The target is an amino-acid N-acetyltransferase from Methanohalophilus, and the binder is a 114-residue nanobody. The site combines a strand near the target's N-terminus with a helix and the loop that follows it.

Target sequence: MHLTQDITICQAAPDDRATIDSLLSTYFLDGEDLDTGDFLLARVDDKIVGTVAFVRDNIEELHSVAVHPSFRKKGIGALLVSSALDLSLSSAVYARTTATSFFRKSGFIEVILPSREELWDDCAYCEYLENCSQHVMVWRRE

Starting nanobody: QVQLVETGGGLVQPGGSLRLSCTASGFSFSDYNLTWYRQAPGKQRELVAVITVINNLTNYTDSVRGRFTISRDNTKNMVYLQMNSLKPEDTAVYYCNVRGLDSWGQGTQVTVSS

On the target, the strand supplies T8 through Q11, the helix L79, S83, D86 and L87, and the loop S88 and L89, with R56 and R141 nearby. Numbering is sequential along each chain, with no antibody scheme. Every structure and every verdict on binding here is computed rather than measured. Each trial makes its swaps in the best design so far, called the parent.

Trial 1 is N33R+V50M. In the parent, N33 in CDR1 hydrogen-bonds to target D86, and V50 in CDR2 rests against target L87 and L89. With both swaps applied, predicted binding is greatly reduced. The variant cannot be placed reliably on the target. Arginine might have paired with the aspartate, but both new side chains are longer and either could crowd the interface.

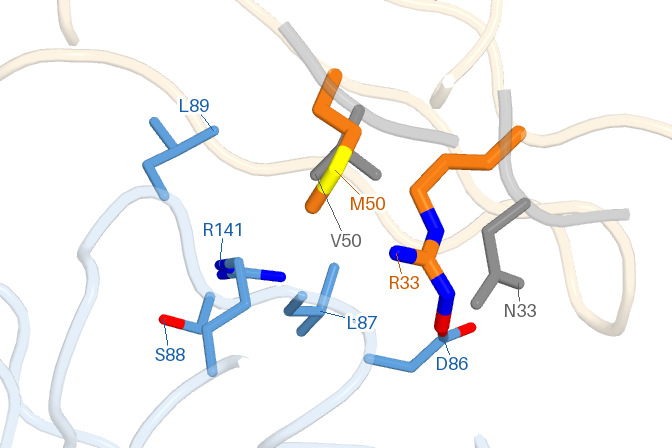
N33R+V50M near target D86, L87 and L89, with old side chains gray, new ones orange and target residues blue. Throughout, dashed lines are the polar contacts of just the one model drawn; only those that persist from model to model count as bonds in the text.

Trial 2 is L57F. This CDR2 leucine touches target I9 and C10 on the strand and L87 on the helix. For L57F, predicted binding goes down sharply. No dependable binding geometry emerges. Phenylalanine keeps the position hydrophobic, so the likely problem is fitting a broad, rigid ring between strand and helix.

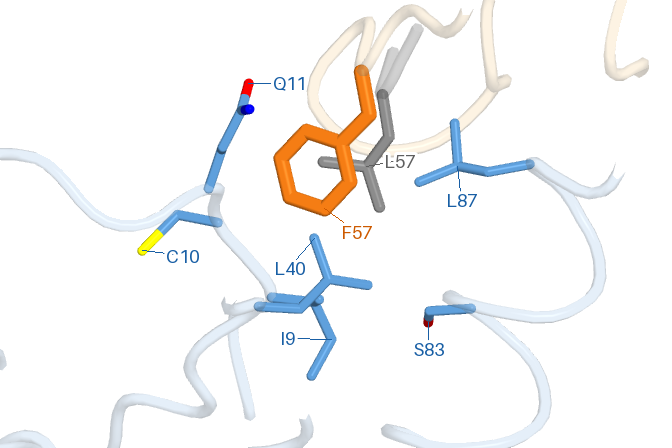
L57F beside target I9, C10 and L87.

Trial 3 is N55I+N59V, both in CDR2. N55 lies against target T8 and I9, hydrogen-bonding to the I9 backbone. N59 contacts target L87 and L89 and bonds to the L87 backbone. Following these swaps, the nanobody is expected to bind far more weakly. Its placement is uncertain. Neither new side chain can hydrogen-bond, which may be costly even among hydrophobic neighbors, though the two effects cannot be separated.

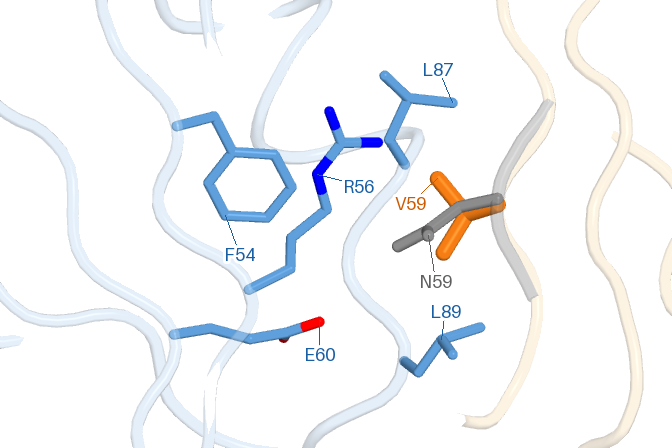
N59V, overlaid on the parent's pose, near target R56, L87 and L89.

Trial 4 is N55Q+T58V. Both positions meet the target strand: N55 at T8 and I9, and T58 through a hydrogen bond from its own backbone to target Q11. The prediction is that this pair renders the nanobody less potent at binding than the parent. There is no trustworthy complex to inspect. Glutamine may carry its amide too far out, or the threonine hydroxyl may be missed.

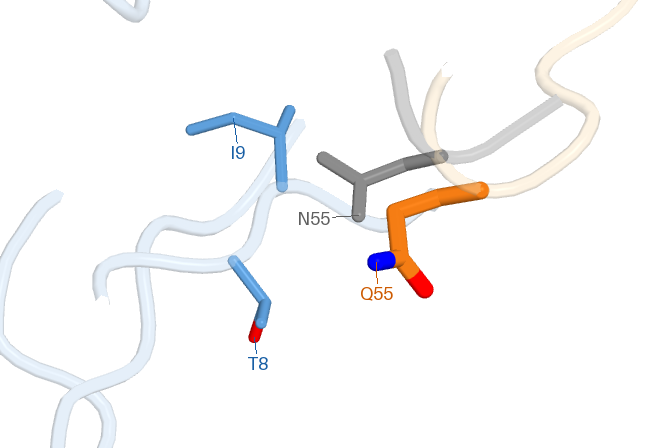
N55Q next to target T8 and I9.

Trial 5 is V50G+R99K. V50 touches target L87 and L89, while R99 in CDR3 hydrogen-bonds to the backbone of target D86 and S88 and lies against target R141 despite their like charges. With these swaps applied, modelled binding is much reduced. The complex is left unresolved. Glycine removes hydrophobic surface, and lysine keeps the charge without arginine's flat array of hydrogen-bond donors, so either could be responsible.

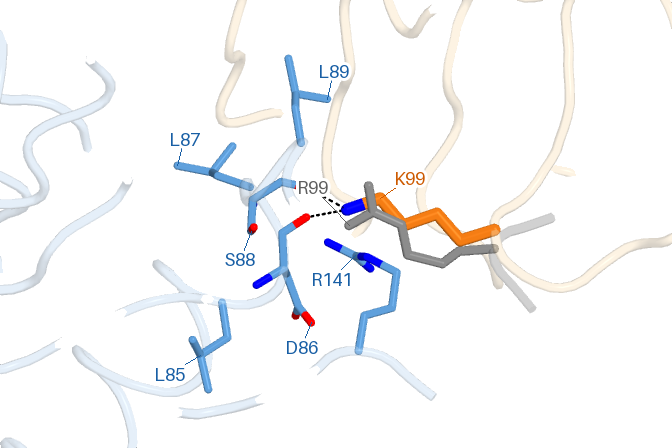
R99K near target D86, S88 and R141.

Trial 6 is L57V, at the leucine that contacts target I9, C10 and L87. Here computed binding goes down steeply. The nanobody finds no convincing position. Valine is shorter and branches closer to the backbone, so it probably cannot span the same gap. Taken with L57F, this suggests that shape matters as well as hydrophobicity.

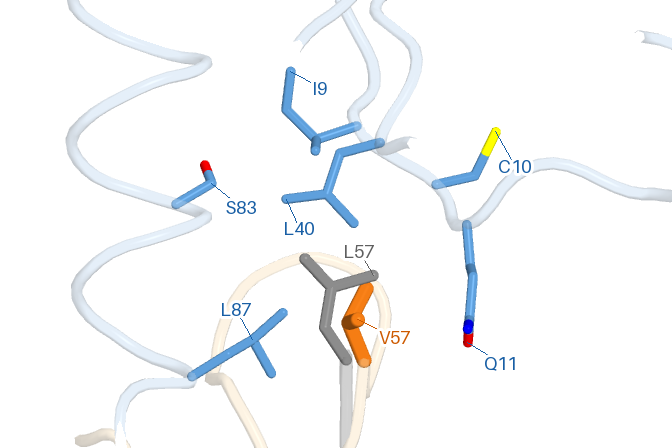
L57V beside target I9, C10 and L87.

Trial 7 is L57V+N59L. Both old residues touch target L87, and N59 also hydrogen-bonds to its backbone. Following this pair, the nanobody is predicted to bind much more weakly. Again the geometry is unreliable. L57V does heavy damage alone, so all we learn about leucine at 59 is that it offers no rescue.

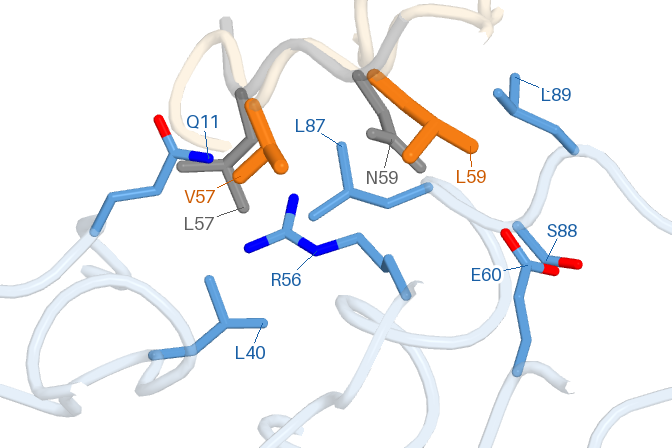
L57V+N59L, overlaid on the parent's pose, near target Q11, R56, L87 and L89.

Trial 8 is S30G+I54R. Neither S30 in CDR1 nor I54 in CDR2 makes lasting contact with the target. These swaps are predicted to make the nanobody a more potent binder, and both go into the new parent. G30 stays off the target, while R54 just grazes target D86. Attraction between their opposite charges may help, as may glycine's flexibility, but the contacts explain little and neither swap is tested alone.

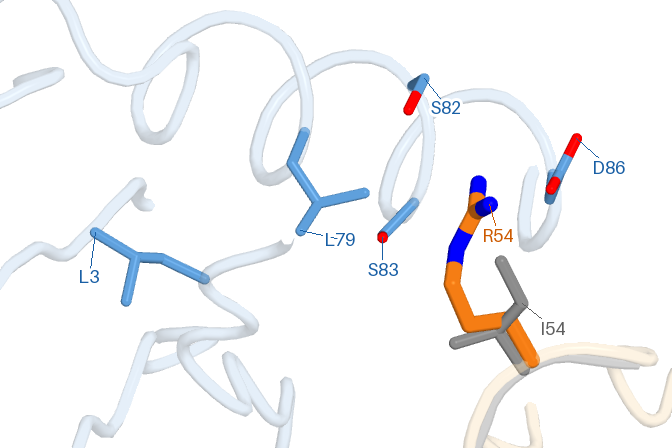
I54R near target L79, S83 and D86.

Trial 9 is N33D+R99P. In the current parent, N33 hydrogen-bonds to target D86, and R99 bonds to the backbone of target S88 and leans on target R141. With the pair applied, expected binding is greatly reduced. D33 now puts a negative charge beside target D86, and P99 has no consistent contact. Binder V50 picks up target L89, but N55 loses its bond to target I9. Charge repulsion and the lost hydrogen bonds are both plausible causes.

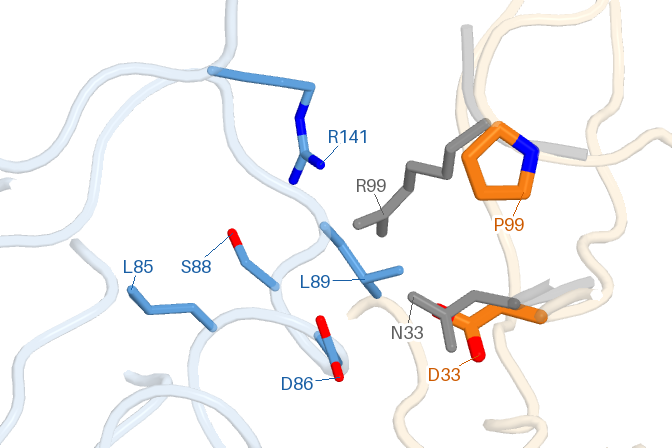
N33D+R99P near target D86, S88 and R141.

Trial 10 is R99A, changing only the arginine that meets target S88 and R141. For this swap, predicted binding goes down a long way. Alanine does not engage the target, and a contact gained between binder V50 and target L89 fails to compensate. Arginine's reach and hydrogen bonding apparently outweigh any repulsion from target R141.

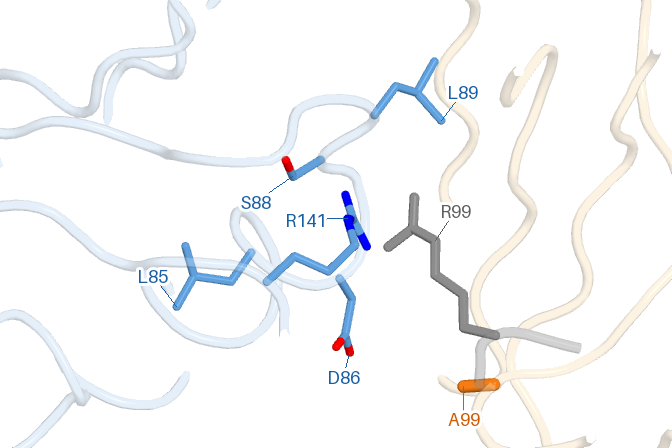
R99A near target S88, L89 and R141.

Trial 11 is V53S+T58R, both in CDR2. V53 has no regular partner on the target, and T58 uses its backbone to bond to target Q11. Following these swaps, the nanobody is predicted to bind more strongly, so both are carried forward. S53 remains out of contact, R58 keeps the backbone bond, and binder N59 stops resting against target R56. None of this clearly explains the gain, which may come from loop shape or overall charge.

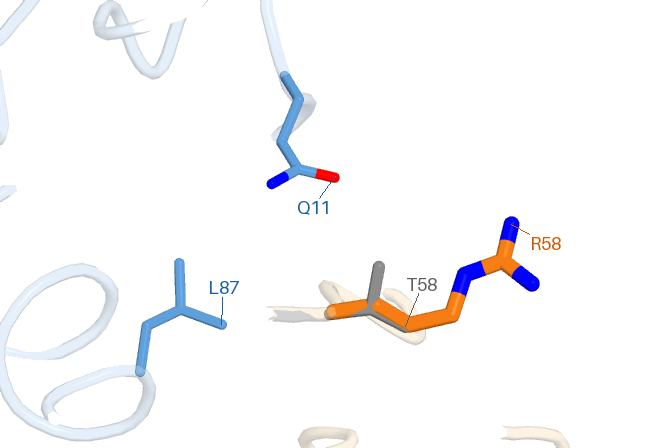
T58R with target Q11 and L87.

Trial 12 is R54N. In this parent, R54 lies against L79 on the target helix. The swap renders the nanobody far less potent in predicted binding. N54 falls out of contact, although binder V50 gains target L89 and N59 regains target R56. Arginine's long side chain probably supplies useful packing on the helix, and its charge may contribute too, since hydrophobic isoleucine made no lasting contact here either.

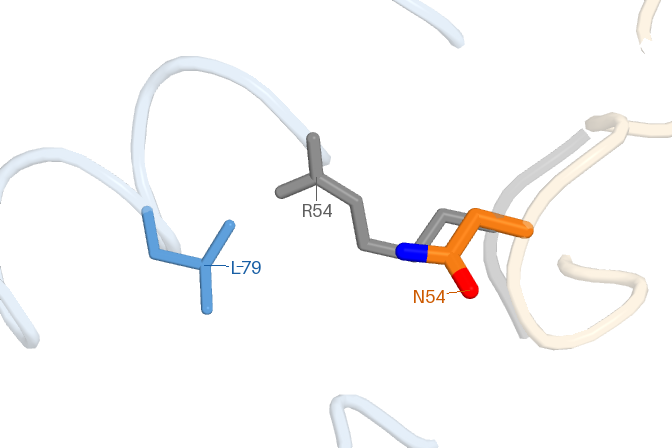
R54N beside target L79.

Trial 13 is L57R, where the leucine still sits against target I9, C10 and L87. With L57R applied, computed binding is severely reduced. No credible arrangement of the complex is found. The likely reason is that a long, charged side chain fits poorly in a snug nonpolar patch, where it would have to shed its water.

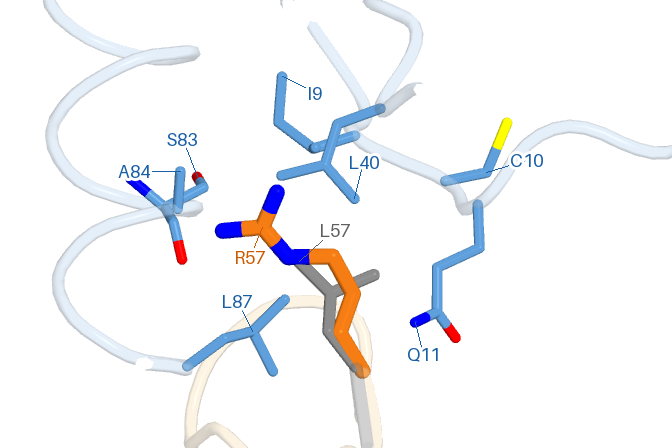
L57R, overlaid on the parent's pose, among target I9, C10 and L87.

Trial 14 is N55Y. The parent's N55 touches target I9 and hydrogen-bonds to its backbone. For N55Y, predicted binding goes up, and this variant becomes the parent. Tyrosine lies along target T8 and I9 and bonds to the backbone of target I7 instead. It seems to offer a broader surface while still satisfying a backbone partner. Isoleucine lacks the polar group and glutamine the ring, though both were tried only alongside other swaps.

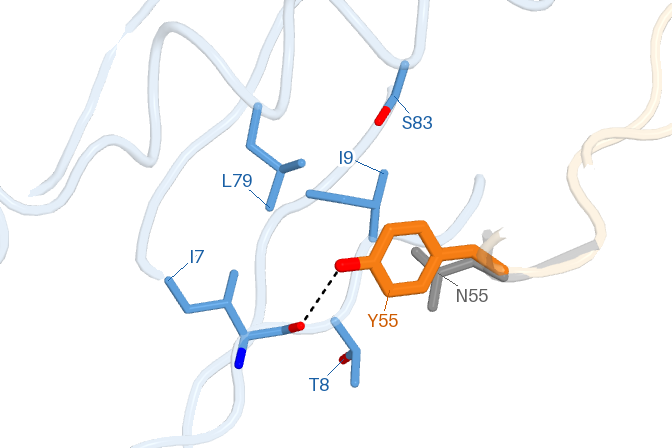
N55Y along target I7, T8 and I9.

Trial 15 is R99H. R99 still bonds to the backbone of target S88 and contacts target R141. Following this swap, the nanobody is expected to bind more weakly. Histidine only brushes target R141 and the S88 bond is gone, while binder V50 and L57 gain target L89 and L40, respectively. Histidine can donate hydrogen bonds, but it is probably too short to make this one.

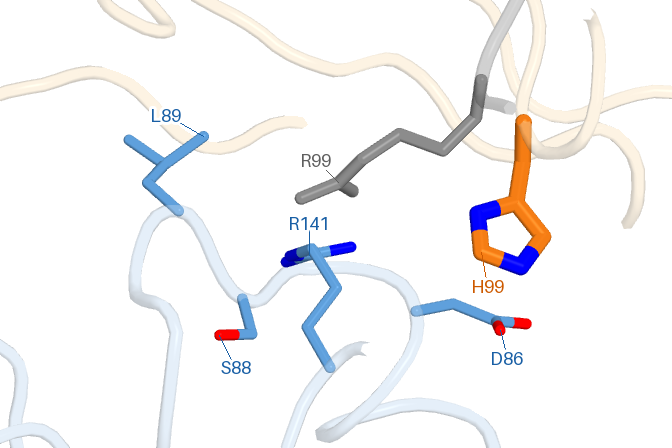
R99H near target S88 and R141.

Trial 16 is N33S+Y55S. By now N33 makes only glancing contact with target D86, while Y55 covers target T8 and I9 and bonds to the I7 backbone. The pair is predicted to leave the nanobody far less potent at binding than the parent. S33 still skims target D86. S55 touches target I9 and bonds to its backbone but gives up I7 and T8. Binder R58 also loses its bond to target Q11, while L57 gains target L40. The contacts point toward the missing ring, although N33S may share the blame.

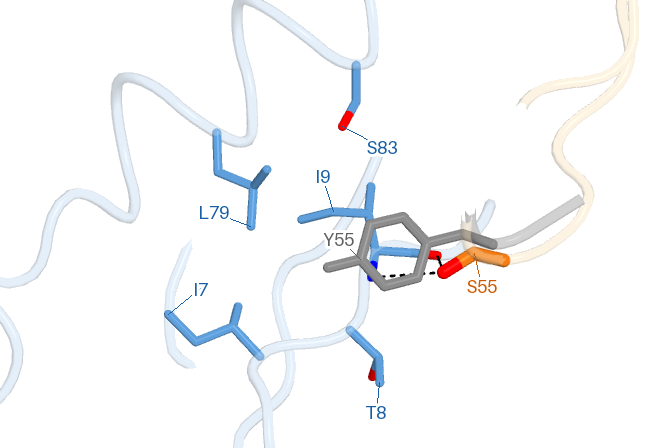
Y55S along target I7, T8 and I9.

Trial 17 is T52I. This CDR2 threonine sits against D86 and L87 on the target helix. With T52I applied, modelled binding is reduced. Isoleucine keeps those contacts and adds target S83, but binder Y55 and R58 lose their hydrogen bonds to target I7 and Q11. Extra bulk against the helix may lever CDR2 away from the strand, so a local gain costs contacts elsewhere.

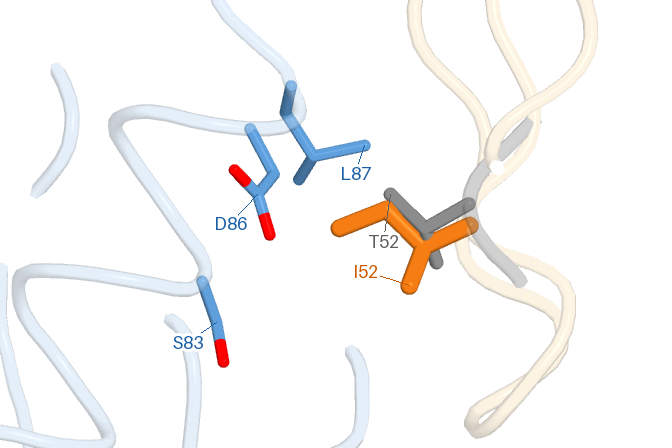
T52I against target S83, D86 and L87.

The best design overall is the one from trial 14, carrying S30G+V53S+I54R+N55Y+T58R. It is predicted to bind far better than the starting nanobody, and its interface is modelled with confidence.

Final sequence: QVQLVETGGGLVQPGGSLRLSCTASGFSFGDYNLTWYRQAPGKQRELVAVITSRYNLRNYTDSVRGRFTISRDNTKNMVYLQMNSLKPEDTAVYYCNVRGLDSWGQGTQVTVSS

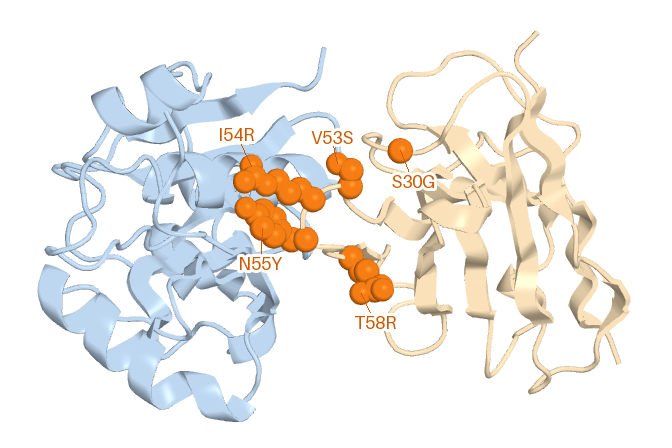
The whole final complex, with the target pale blue, the binder pale orange and side chains that differ from the start as orange spheres.

For this target, the predictions favor a CDR2 that bridges strand and helix, combining close hydrophobic packing with hydrogen bonds to the target's backbone. Leucine is preferred at binder position 57, against target I9, C10, Q11 and L87. Position 55 does best with tyrosine, whose ring and hydroxyl suit the stretch from target I7 to I9, and position 52 with a compact threonine against the helix. Binder N59 bonds to target R56 and the L87 backbone and joins framework L47 in covering target L89, so its amide looks worth keeping, though it was never changed alone. Position 58 bonds to target Q11 through its backbone and accepts arginine.

The predictions also favor arginine at binder position 99, where it reaches the backbone of target S88, and at 54, even though that residue is not among the final design's steady contacts. They argue against aromatic, shorter or positively charged replacements for L57, shorter side chains at 54 or 99, and added bulk at 52. On the weaker evidence of paired swaps, they also disfavor an acid at 33 facing target D86 and a small side chain at 55.